# Design review: a minibinder against a pyridoxamine 5'-phosphate oxidase domain protein

The target was a pyridoxamine 5'-phosphate oxidase N-terminal domain-containing protein from the Parcubacteria group.

Target sequence: MNNKSKEEALDFLMSQKGGVISTVSNNQPHSAYVFYDADEDFSVYFGTVIESNKHSNIQENNKVAFVVQTVNPPKTIQIRGEAFEVKDTEVLKNALANYVDIAKDQIKNSAPVTKIDAHGNLILYKIKPNWIKWSDFSGSGEGLVGTILLGDSR

Starting binder sequence: EEFLIEFLEEKADTFKEIMPPDSTLKIRFGDDTYTIKVERDPENPKRYRVSLYDSSGNLLKTQIAN

Predicted structure:
Amino acid sequence: MNNKSKEEALDFLMSQKGGVISTVSNNQPHSAYVFYDADEDFSVYFGTVIESNKHSNIQENNKVAFVVQTVNPPKTIQIRGEAFEVKDTEVLKNALANYVDIAKDQIKNSAPVTKIDAHGNLILYKIKPNWIKWSDFSGSGEGLVGTILLGDSR
Amino acid sequence: EEFLIEFLEEKADTFKEIMPPDSTLKIRFGDDTYTIKVERDPENPKRYRVSLYDSSGNLLKTQIAN
Repeated sequence: MNNKSKEEALDFLMSQKGGVISTVSNNQPHSAYVFYDADEDFSVYFGTVIESNKHSNIQENNKVAFVVQTVNPPKTIQIRGEAFEVKDTEVLKNALANYVDIAKDQIKNSAPVTKIDAHGNLILYKIKPNWIKWSDFSGSGEGLVGTILLGDSR
Repeated sequence: EEFLIEFLEEKADTFKEIMPPDSTLKIRFGDDTYTIKVERDPENPKRYRVSLYDSSGNLLKTQIAN
């Protein structure tokens, strides 16, 4: 993927607020919508509760997939990587603040987040990407598909 | 630890909004797990207490939320 496409993919990833994470346990995949934050290294940060399928699956197998898509404009970023619990306190401060702000916005829309969080154990995760596919079909007849390899996982 | 105390002071009203009364949320922060508890103030049922506990159950901070 050329540098212009990489910058466009990063701008898209950093501009969106939610995406679908896929995790696996015992060869059984699970997908869920999560709110996230991202950094300039294409790392994805999200929160989950210990008793959730996402947490249990990551503890067993930390390989994950993550997808963010819009329809208008038609853009998609697909990420494969490994999920790690965030331990760095400065990173945790920002991630926790974002999680709480997102939960507040969800309660305004009658979201069930407060009921789930009421007895849950919140853990913050970072997805370290090793493979990224960017697709942008917003240009007329110029659909672009690029792959970013972060680390040599081929 | 000190960040979570300040965070609770700043966000007590938010925790009251996002958590039901008499509920808890455990937060893993670093290598420790902290607990936030939201409960109705027994002395004034129109307000809430939001409390932060360390992993051993010691109370670190209580903040009134309205």

All structures and changes in binding described here were computed predictions, not laboratory measurements.

## Trial 1: Met19 to Asn and Phe29 to Val

By the model's reckoning, this variant was a weaker binder than the starting design, which remained the parent sequence. Binder Met19, in a loop, had no steady target contact, whereas Phe29, on the first strand, rested against the target's Thr89 and Leu92. Valine may have covered too little of that patch, but the variant could not be placed reliably and neither change was tested alone.

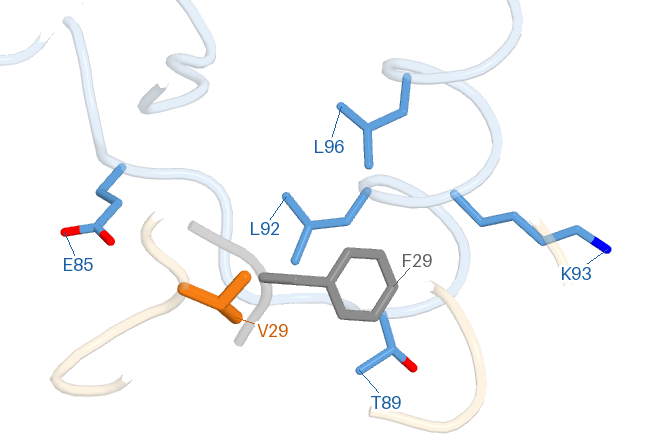
Binder Phe29 to Val, with the old side chain in gray, the new one in orange and target residues, including Thr89 and Leu92, in blue. In every panel, a dashed line is a polar contact in that particular model; the description keeps to bonds found in a majority of the models.

## Trial 2: Ser23 to Trp and Arg28 to Glu

Together, these first-strand changes were predicted to hinder binding severely. Binder Ser23 had only grazed target Ala118, while Arg28 had formed a salt bridge with target Glu85. Reversing that charge could have set two acids against each other, and tryptophan added considerable bulk. No dependable pose emerged to distinguish these explanations.

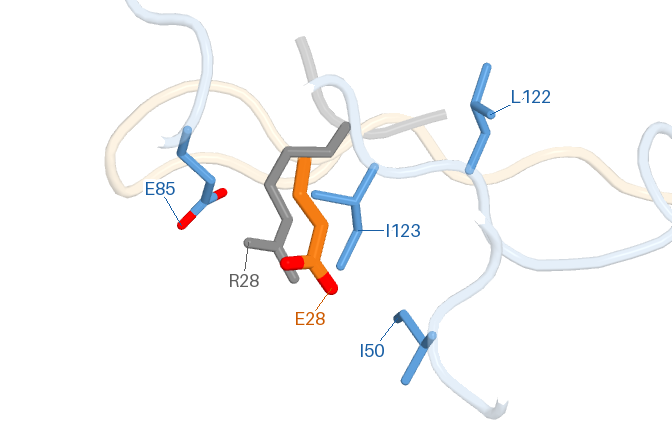
Binder Arg28 to Glu, with target Ile50, Glu85, Leu122 and Ile123.

## Trial 3: Phe7 to Tyr and Ile18 to Leu

The modelled complex was less tightly bound than that of the parent sequence. On the binder's first helix, Tyr7 kept target Leu96 and Ala97 but lost Val100, while Leu18 added target Ile107 and Ile116. Between them, binder Lys11 lost its salt bridge to target Asp101, and binder Thr14 left Val100. The helix may have gained contact at one end at the expense of its middle.

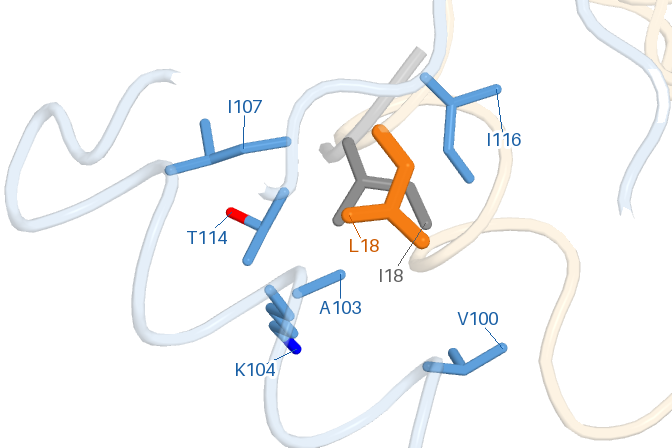
Binder Ile18 to Leu, with target Ala103, Lys104, Ile107 and Ile116.

## Trial 4: Leu25 to Ile and Phe29 to Ile

The model rated this variant a weaker binder than the parent sequence. On the binder's first strand, Ile25 reached target Ile116, and Ile29 held target Leu92 but released Thr89. Salt bridges from binder Arg28 and Asp31 to target Glu85 and Lys87 disappeared. These losses may have outweighed the new contacts made by binder Phe3 and Glu10.

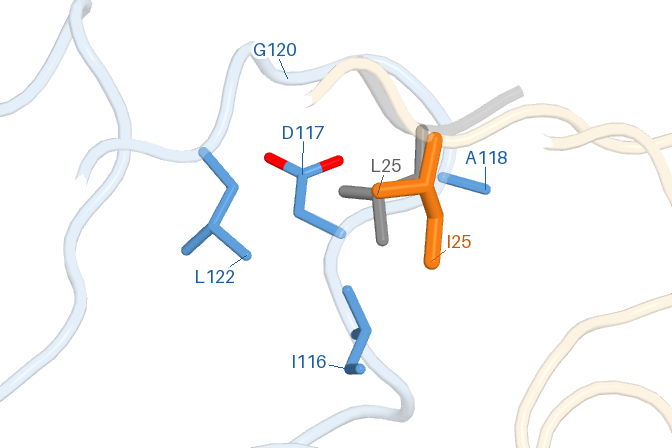
Binder Leu25 to Ile, with target Ile116, Gly120 and Leu122.

## Trial 5: Phe15 to Tyr

For this binder, the change was predicted to hinder binding. Phe15, on the first helix, had lain against target Val100. Tyrosine adds only a hydroxyl, so the site may have lacked room or a hydrogen-bond partner for it, although the variant's placement was too uncertain to tell.

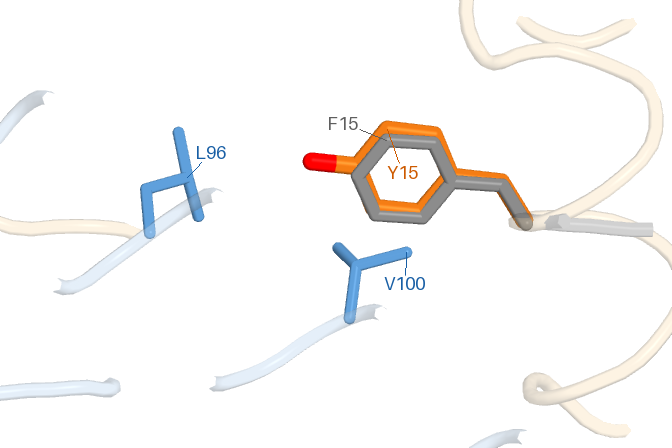
Binder Phe15 to Tyr, with target Leu96 and Val100.

## Trial 6: Ile18 to Val and Arg28 to Gln

This variant was computed to bind less tightly than the parent sequence. Binder Val18 added contacts with target Ile107 and Ile116. Binder Gln28 kept the backbone hydrogen bond to target Leu122 and reached Ile50, but the salt bridges to target Glu85 and Lys87 were lost. This mixture of gains and losses did not single out a cause.

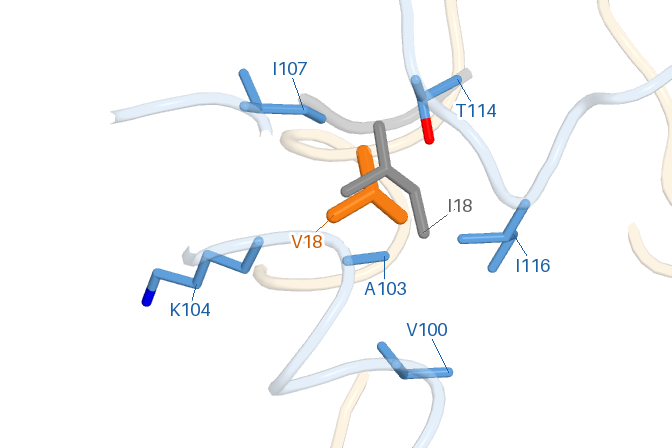
Binder Ile18 to Val, with target Ala103, Lys104, Ile107 and Ile116.

## Trial 7: Phe7 to Pro and Phe15 to Met

By the model's estimate, this was a far weaker binder than the parent sequence. The two binder rings had between them covered Leu96, Ala97 and Val100 on a target helix. Proline lacks the backbone amide hydrogen that a helix uses, so it may have distorted the binder as well as removing nonpolar surface. The variant had no reliable pose, and methionine's share remained unknown.

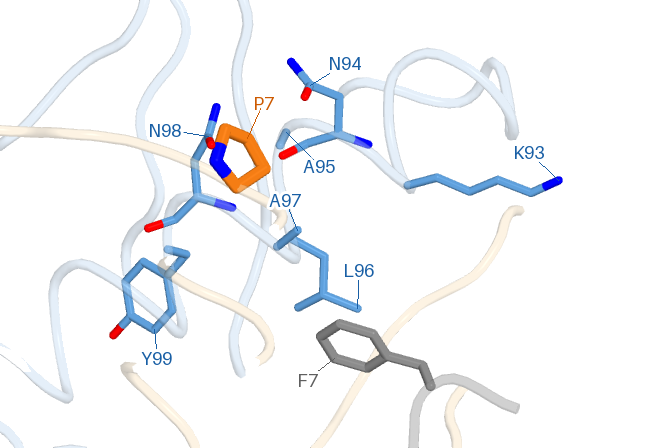
Binder Phe7 to Pro, laid onto the parent sequence's pose, with target Lys93, Leu96 and Ala97.

## Trial 8: Phe15 to Ile and Phe29 to Trp

In the prediction, this pair hindered binding. Binder Phe15 had touched target Val100, and binder Phe29 had touched target Thr89 and Leu92. Both replacements were hydrophobic, which suggested that shape mattered at one site or both, but there was no trustworthy complex to inspect.

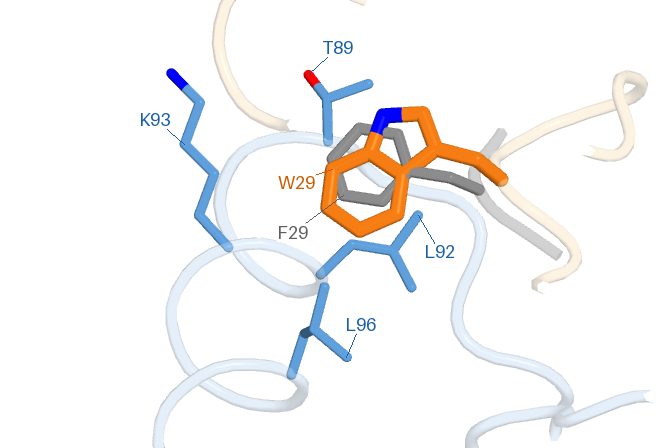
Binder Phe29 to Trp, with target Thr89, Leu92, Lys93 and Leu96.

## Trial 9: Arg28 to Tyr and Phe29 to Arg

The predicted complex was more tightly bound, and this variant became the parent sequence. Binder Tyr28 gave up the salt bridge to target Glu85 and lay across Ile50, Asn121 and Ile123, keeping the backbone bond to Leu122. Binder Arg29 still touched target Leu92 and added a hydrogen bond to the backbone of Lys87.

A ring plausibly suited the two isoleucines, while arginine offered both a nonpolar stem and a hydrogen-bonding tip. Elsewhere, binder Phe3 gained target Thr89 and Leu92, binder Glu10 paired with target Lys93, and binder Asp31 lost target Lys87. Those same shifts had occurred in trial 4, so they could not by themselves explain the gain.

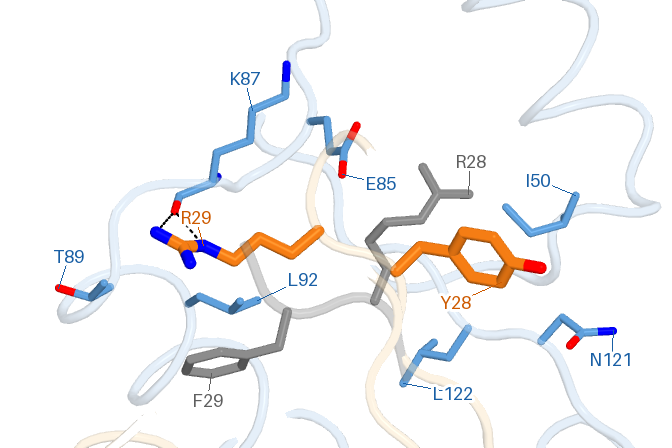
Binder Arg28 to Tyr and Phe29 to Arg, with target Ile50, Lys87, Leu92 and Asn121.

## Trial 10: Phe7 to Leu and Glu17 to Val

The model judged this variant a much weaker binder than the new parent sequence. Binder Phe7 had covered target Leu96, Ala97 and Val100, and Glu17, farther along the same binder helix, had formed a salt bridge with target Lys104. Valine could not supply that charge, and leucine offered less surface than the ring. The pose was uncertain, and this trial did not separate the two changes.

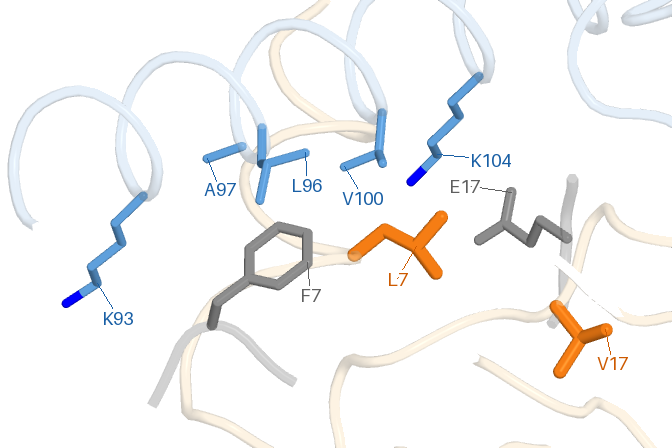
Binder Phe7 to Leu and Glu17 to Val, laid onto the parent sequence's pose, with target Leu96, Val100 and Lys104.

## Trial 11: Lys26 to Arg

The change was predicted to be roughly neutral for binding and was not kept. Both residues made the same backbone hydrogen bonds from the binder's first strand to target Gly120 and Leu122. Such main-chain pairing probably depended little on which long, positive side chain was attached.

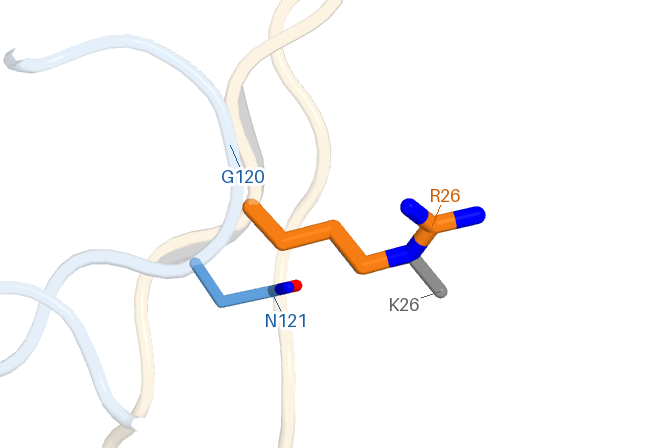
Binder Lys26 to Arg, with target Gly120 and Asn121.

## Trial 12: Glu17 to Thr

The computed complex was far less tightly bound than that of the parent sequence. Short, uncharged threonine could not replace binder Glu17's salt bridge to target Lys104, and, like valine, it is a poorer helix former. Either effect could have mattered, and no reliable pose settled which. This single change suggested that losing Glu17 might have been enough to explain trial 10.

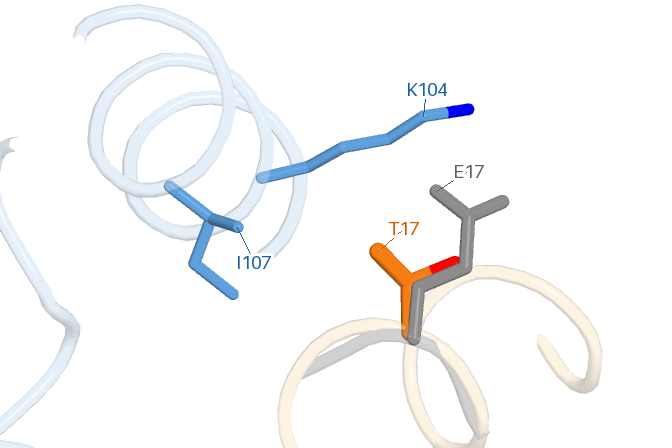
Binder Glu17 to Thr, laid onto the parent sequence's pose, with target Lys104 and Ile107.

## Trial 13: Ile18 to Gln

By the model's reckoning, this variant was a weaker binder than the parent sequence. Binder Ile18 had sat among target Val100, Ala103, Lys104 and Ile107, and glutamine retained only Val100 and Lys104. Binder Lys11 and Glu17 also lost some packing. A polar amide seemed a poor match for this largely nonpolar patch, despite new hydrogen bonds from binder Thr24 to target His119 and Gly120.

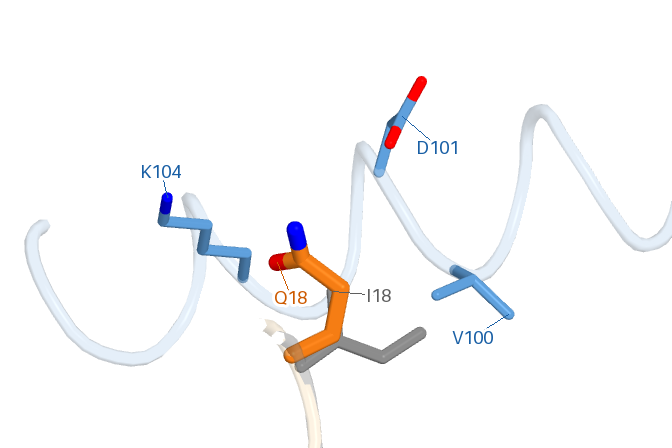
Binder Ile18 to Gln, with the old binder laid onto the new pose beside target Val100, Asp101 and Lys104.

## Trial 14: Glu10 to Gln and Ile27 to Glu

These changes were predicted to hinder binding greatly. The first removed the charge behind binder Glu10's salt bridge to target Lys93. The second put an acid where the binder's strand had met target Leu96. Burying a charge there was a plausible cost, but it was not isolated, and the model could not place the variant with confidence.

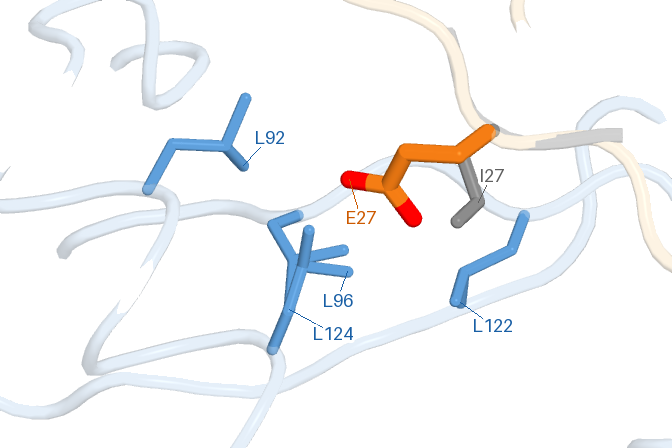
Binder Ile27 to Glu, laid onto the parent sequence's pose, with target Leu92, Leu96, Leu122 and Leu124.

## Trial 15: Phe3 to Asn

The variant bound more tightly in the model and became the parent sequence. Near the start of the binder's first helix, Phe3 had leaned on target Thr89 and Leu92. Asn3 hydrogen-bonded to Thr89 and also touched target Glu90 and Lys93. Binder Leu4 took up contact with Leu92, and binder Arg29 reached Thr89. The small amide apparently suited this polar end of the target helix, while its neighbor supplied the nonpolar contact.

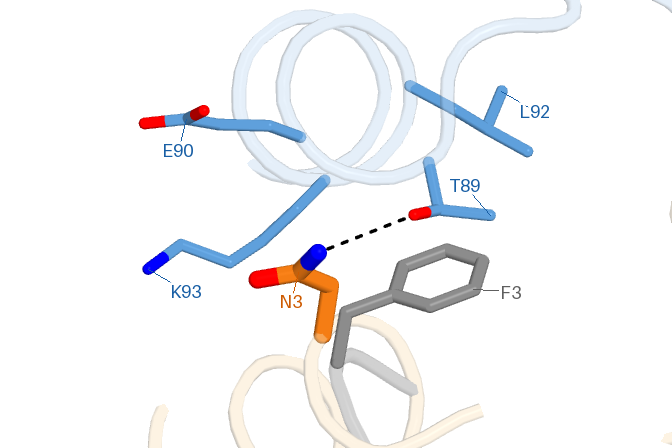
Binder Phe3 to Asn, with target Thr89, Glu90, Leu92 and Lys93.

## Trial 16: Tyr28 to Trp

The model considered this variant about as good a binder as the parent sequence, so tyrosine stayed. Binder Trp28 covered the same target residues, Ile50, Asn121 and Ile123, and kept the backbone bond to Leu122. An extra hydrogen bond to Asn121 brought no clear benefit, suggesting that either ring served this surface.

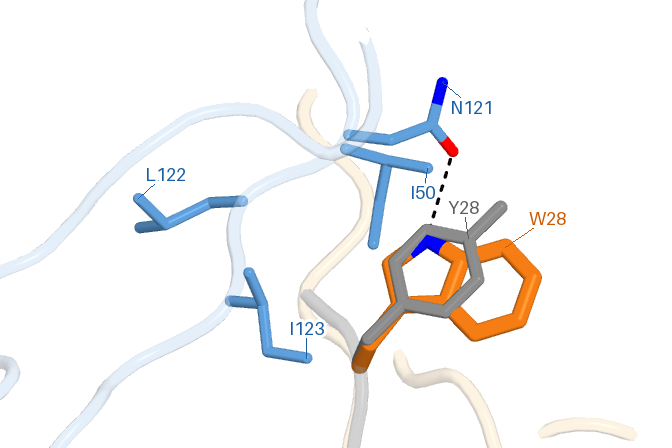
Binder Tyr28 to Trp, with target Ile50, Asn121, Leu122 and Ile123.

## Trial 17: Asn3 to Ser and Arg29 to His

For this binder, the pair sharply reduced predicted binding. Binder Ser3 hydrogen-bonded to target Glu90 instead of Thr89. Binder His29 reproduced arginine's contacts with target Lys87, Thr89 and Leu92, including the bond to the Lys87 backbone. Such modest differences did not explain so large a drop.

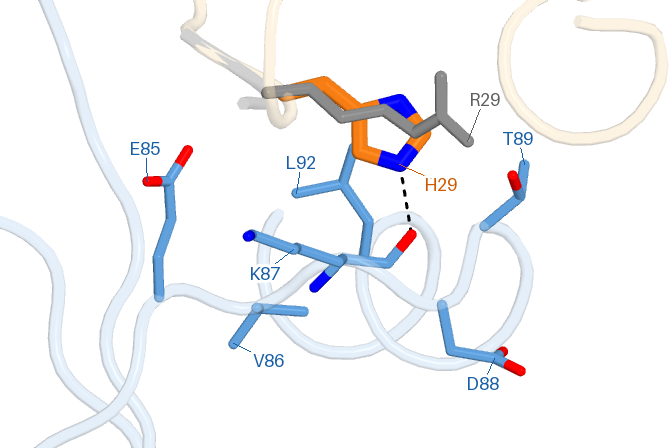
Binder Arg29 to His, with target Glu85, Lys87, Thr89 and Leu92.

## Trial 18: Lys11 to Arg and Arg29 to Leu

The modelled complex was much less tightly bound than that of the parent sequence. Binder Arg11 kept the salt bridge to target Asp101 but lost lysine's packing against Ala97 and Val100. Binder Leu29 occupied arginine's site but could not hydrogen-bond to the backbone of target Lys87, and binder Gly30 lost its bond to target Glu85. Losses at either site may have outweighed new contacts from binder Asn3, Phe7 and Ile27.

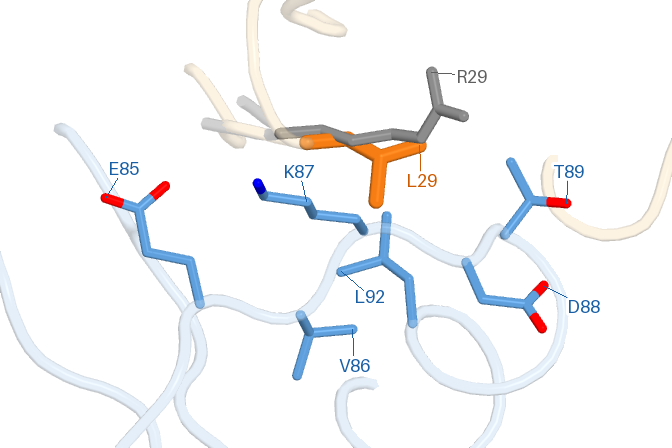
Binder Arg29 to Leu, with target Lys87, Asp88, Thr89 and Leu92.

## Trial 19: Phe7 to Leu and Lys26 to Arg

By the model's estimate, this variant was a stronger binder than the parent sequence, and both changes were kept. Binder Leu7 retained target Leu96 and Ala97 and exchanged Val100 for Lys93. Binder Arg26 preserved the backbone pairing and now also touched and hydrogen-bonded to target Asn121.

Arg26 had been neutral in trial 11, but in a different parent sequence, so neither change could take sole credit. Leucine's acceptance here strengthened the inference that trial 10 had suffered mainly from losing binder Glu17.

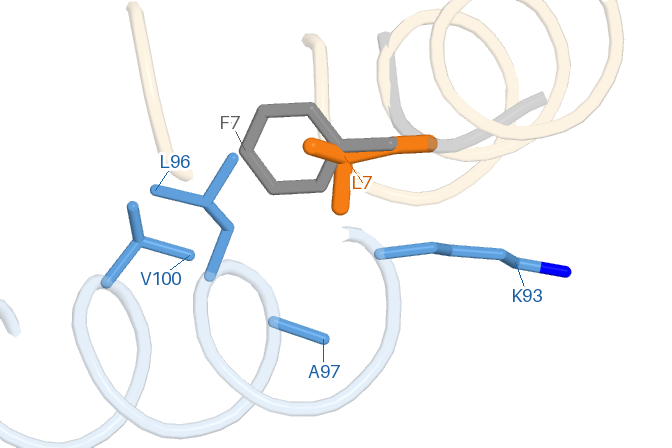
Binder Phe7 to Leu, with target Lys93, Leu96, Ala97 and Val100.

## The resulting design

The best design came from trial 19 and was predicted to bind far better than the start, with a confidently modelled interface. It carried Phe3 to Asn, Phe7 to Leu, Lys26 to Arg, Arg28 to Tyr and Phe29 to Arg.

Final binder sequence: EENLIELLEEKADTFKEIMPPDSTLRIYRGDDTYTIKVERDPENPKRYRVSLYDSSGNLLKTQIAN

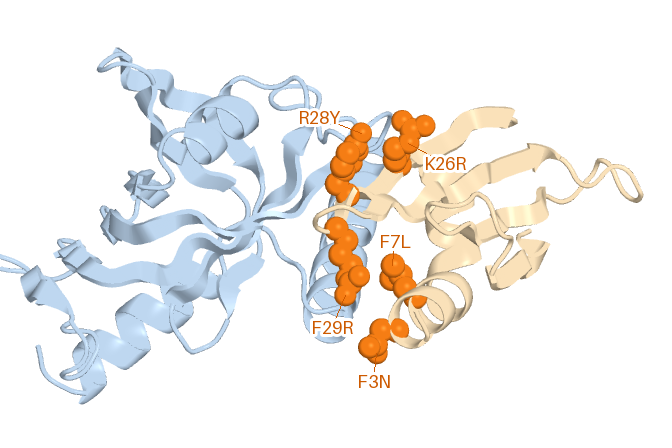
The whole final complex, with the target in pale blue, the binder in pale orange and the side chains that differ from the start as orange spheres.

## What this target wants from a binder

The predictions favored a binder helix lying along the target from Thr89 to Ile107. Its nonpolar contacts came from Leu4, Leu7, Phe15 and Ile18, against target Leu92, Leu96, Val100 and Ile107. Around them, binder Glu6 and Glu10 paired with target Lys93, binder Lys11 with target Asp101, and binder Glu17 with target Lys104. Single changes gave the clearest preferences on this helix: asparagine over phenylalanine at 3, phenylalanine over tyrosine at 15, glutamate over threonine at 17, and isoleucine over glutamine at 18.

They also favored a binder strand whose backbone, at positions 26 and 28, paired with target Gly120 and Leu122. That strand did best with a long basic residue at 26, nonpolar Ile27 against target Leu96, an aromatic ring at 28 over target Ile50 and Ile123, and Arg29 reaching the backbone of target Lys87.

The predictions argued most directly against replacing binder Glu17 or adding polarity at 15 and 18. Proline at 7, acids at 27 or 28, and histidine or leucine in place of Arg29 all accompanied large predicted losses. Each was tried only alongside another change, however, and Leu7 showed that a residue from a rejected pair could still belong in a better design.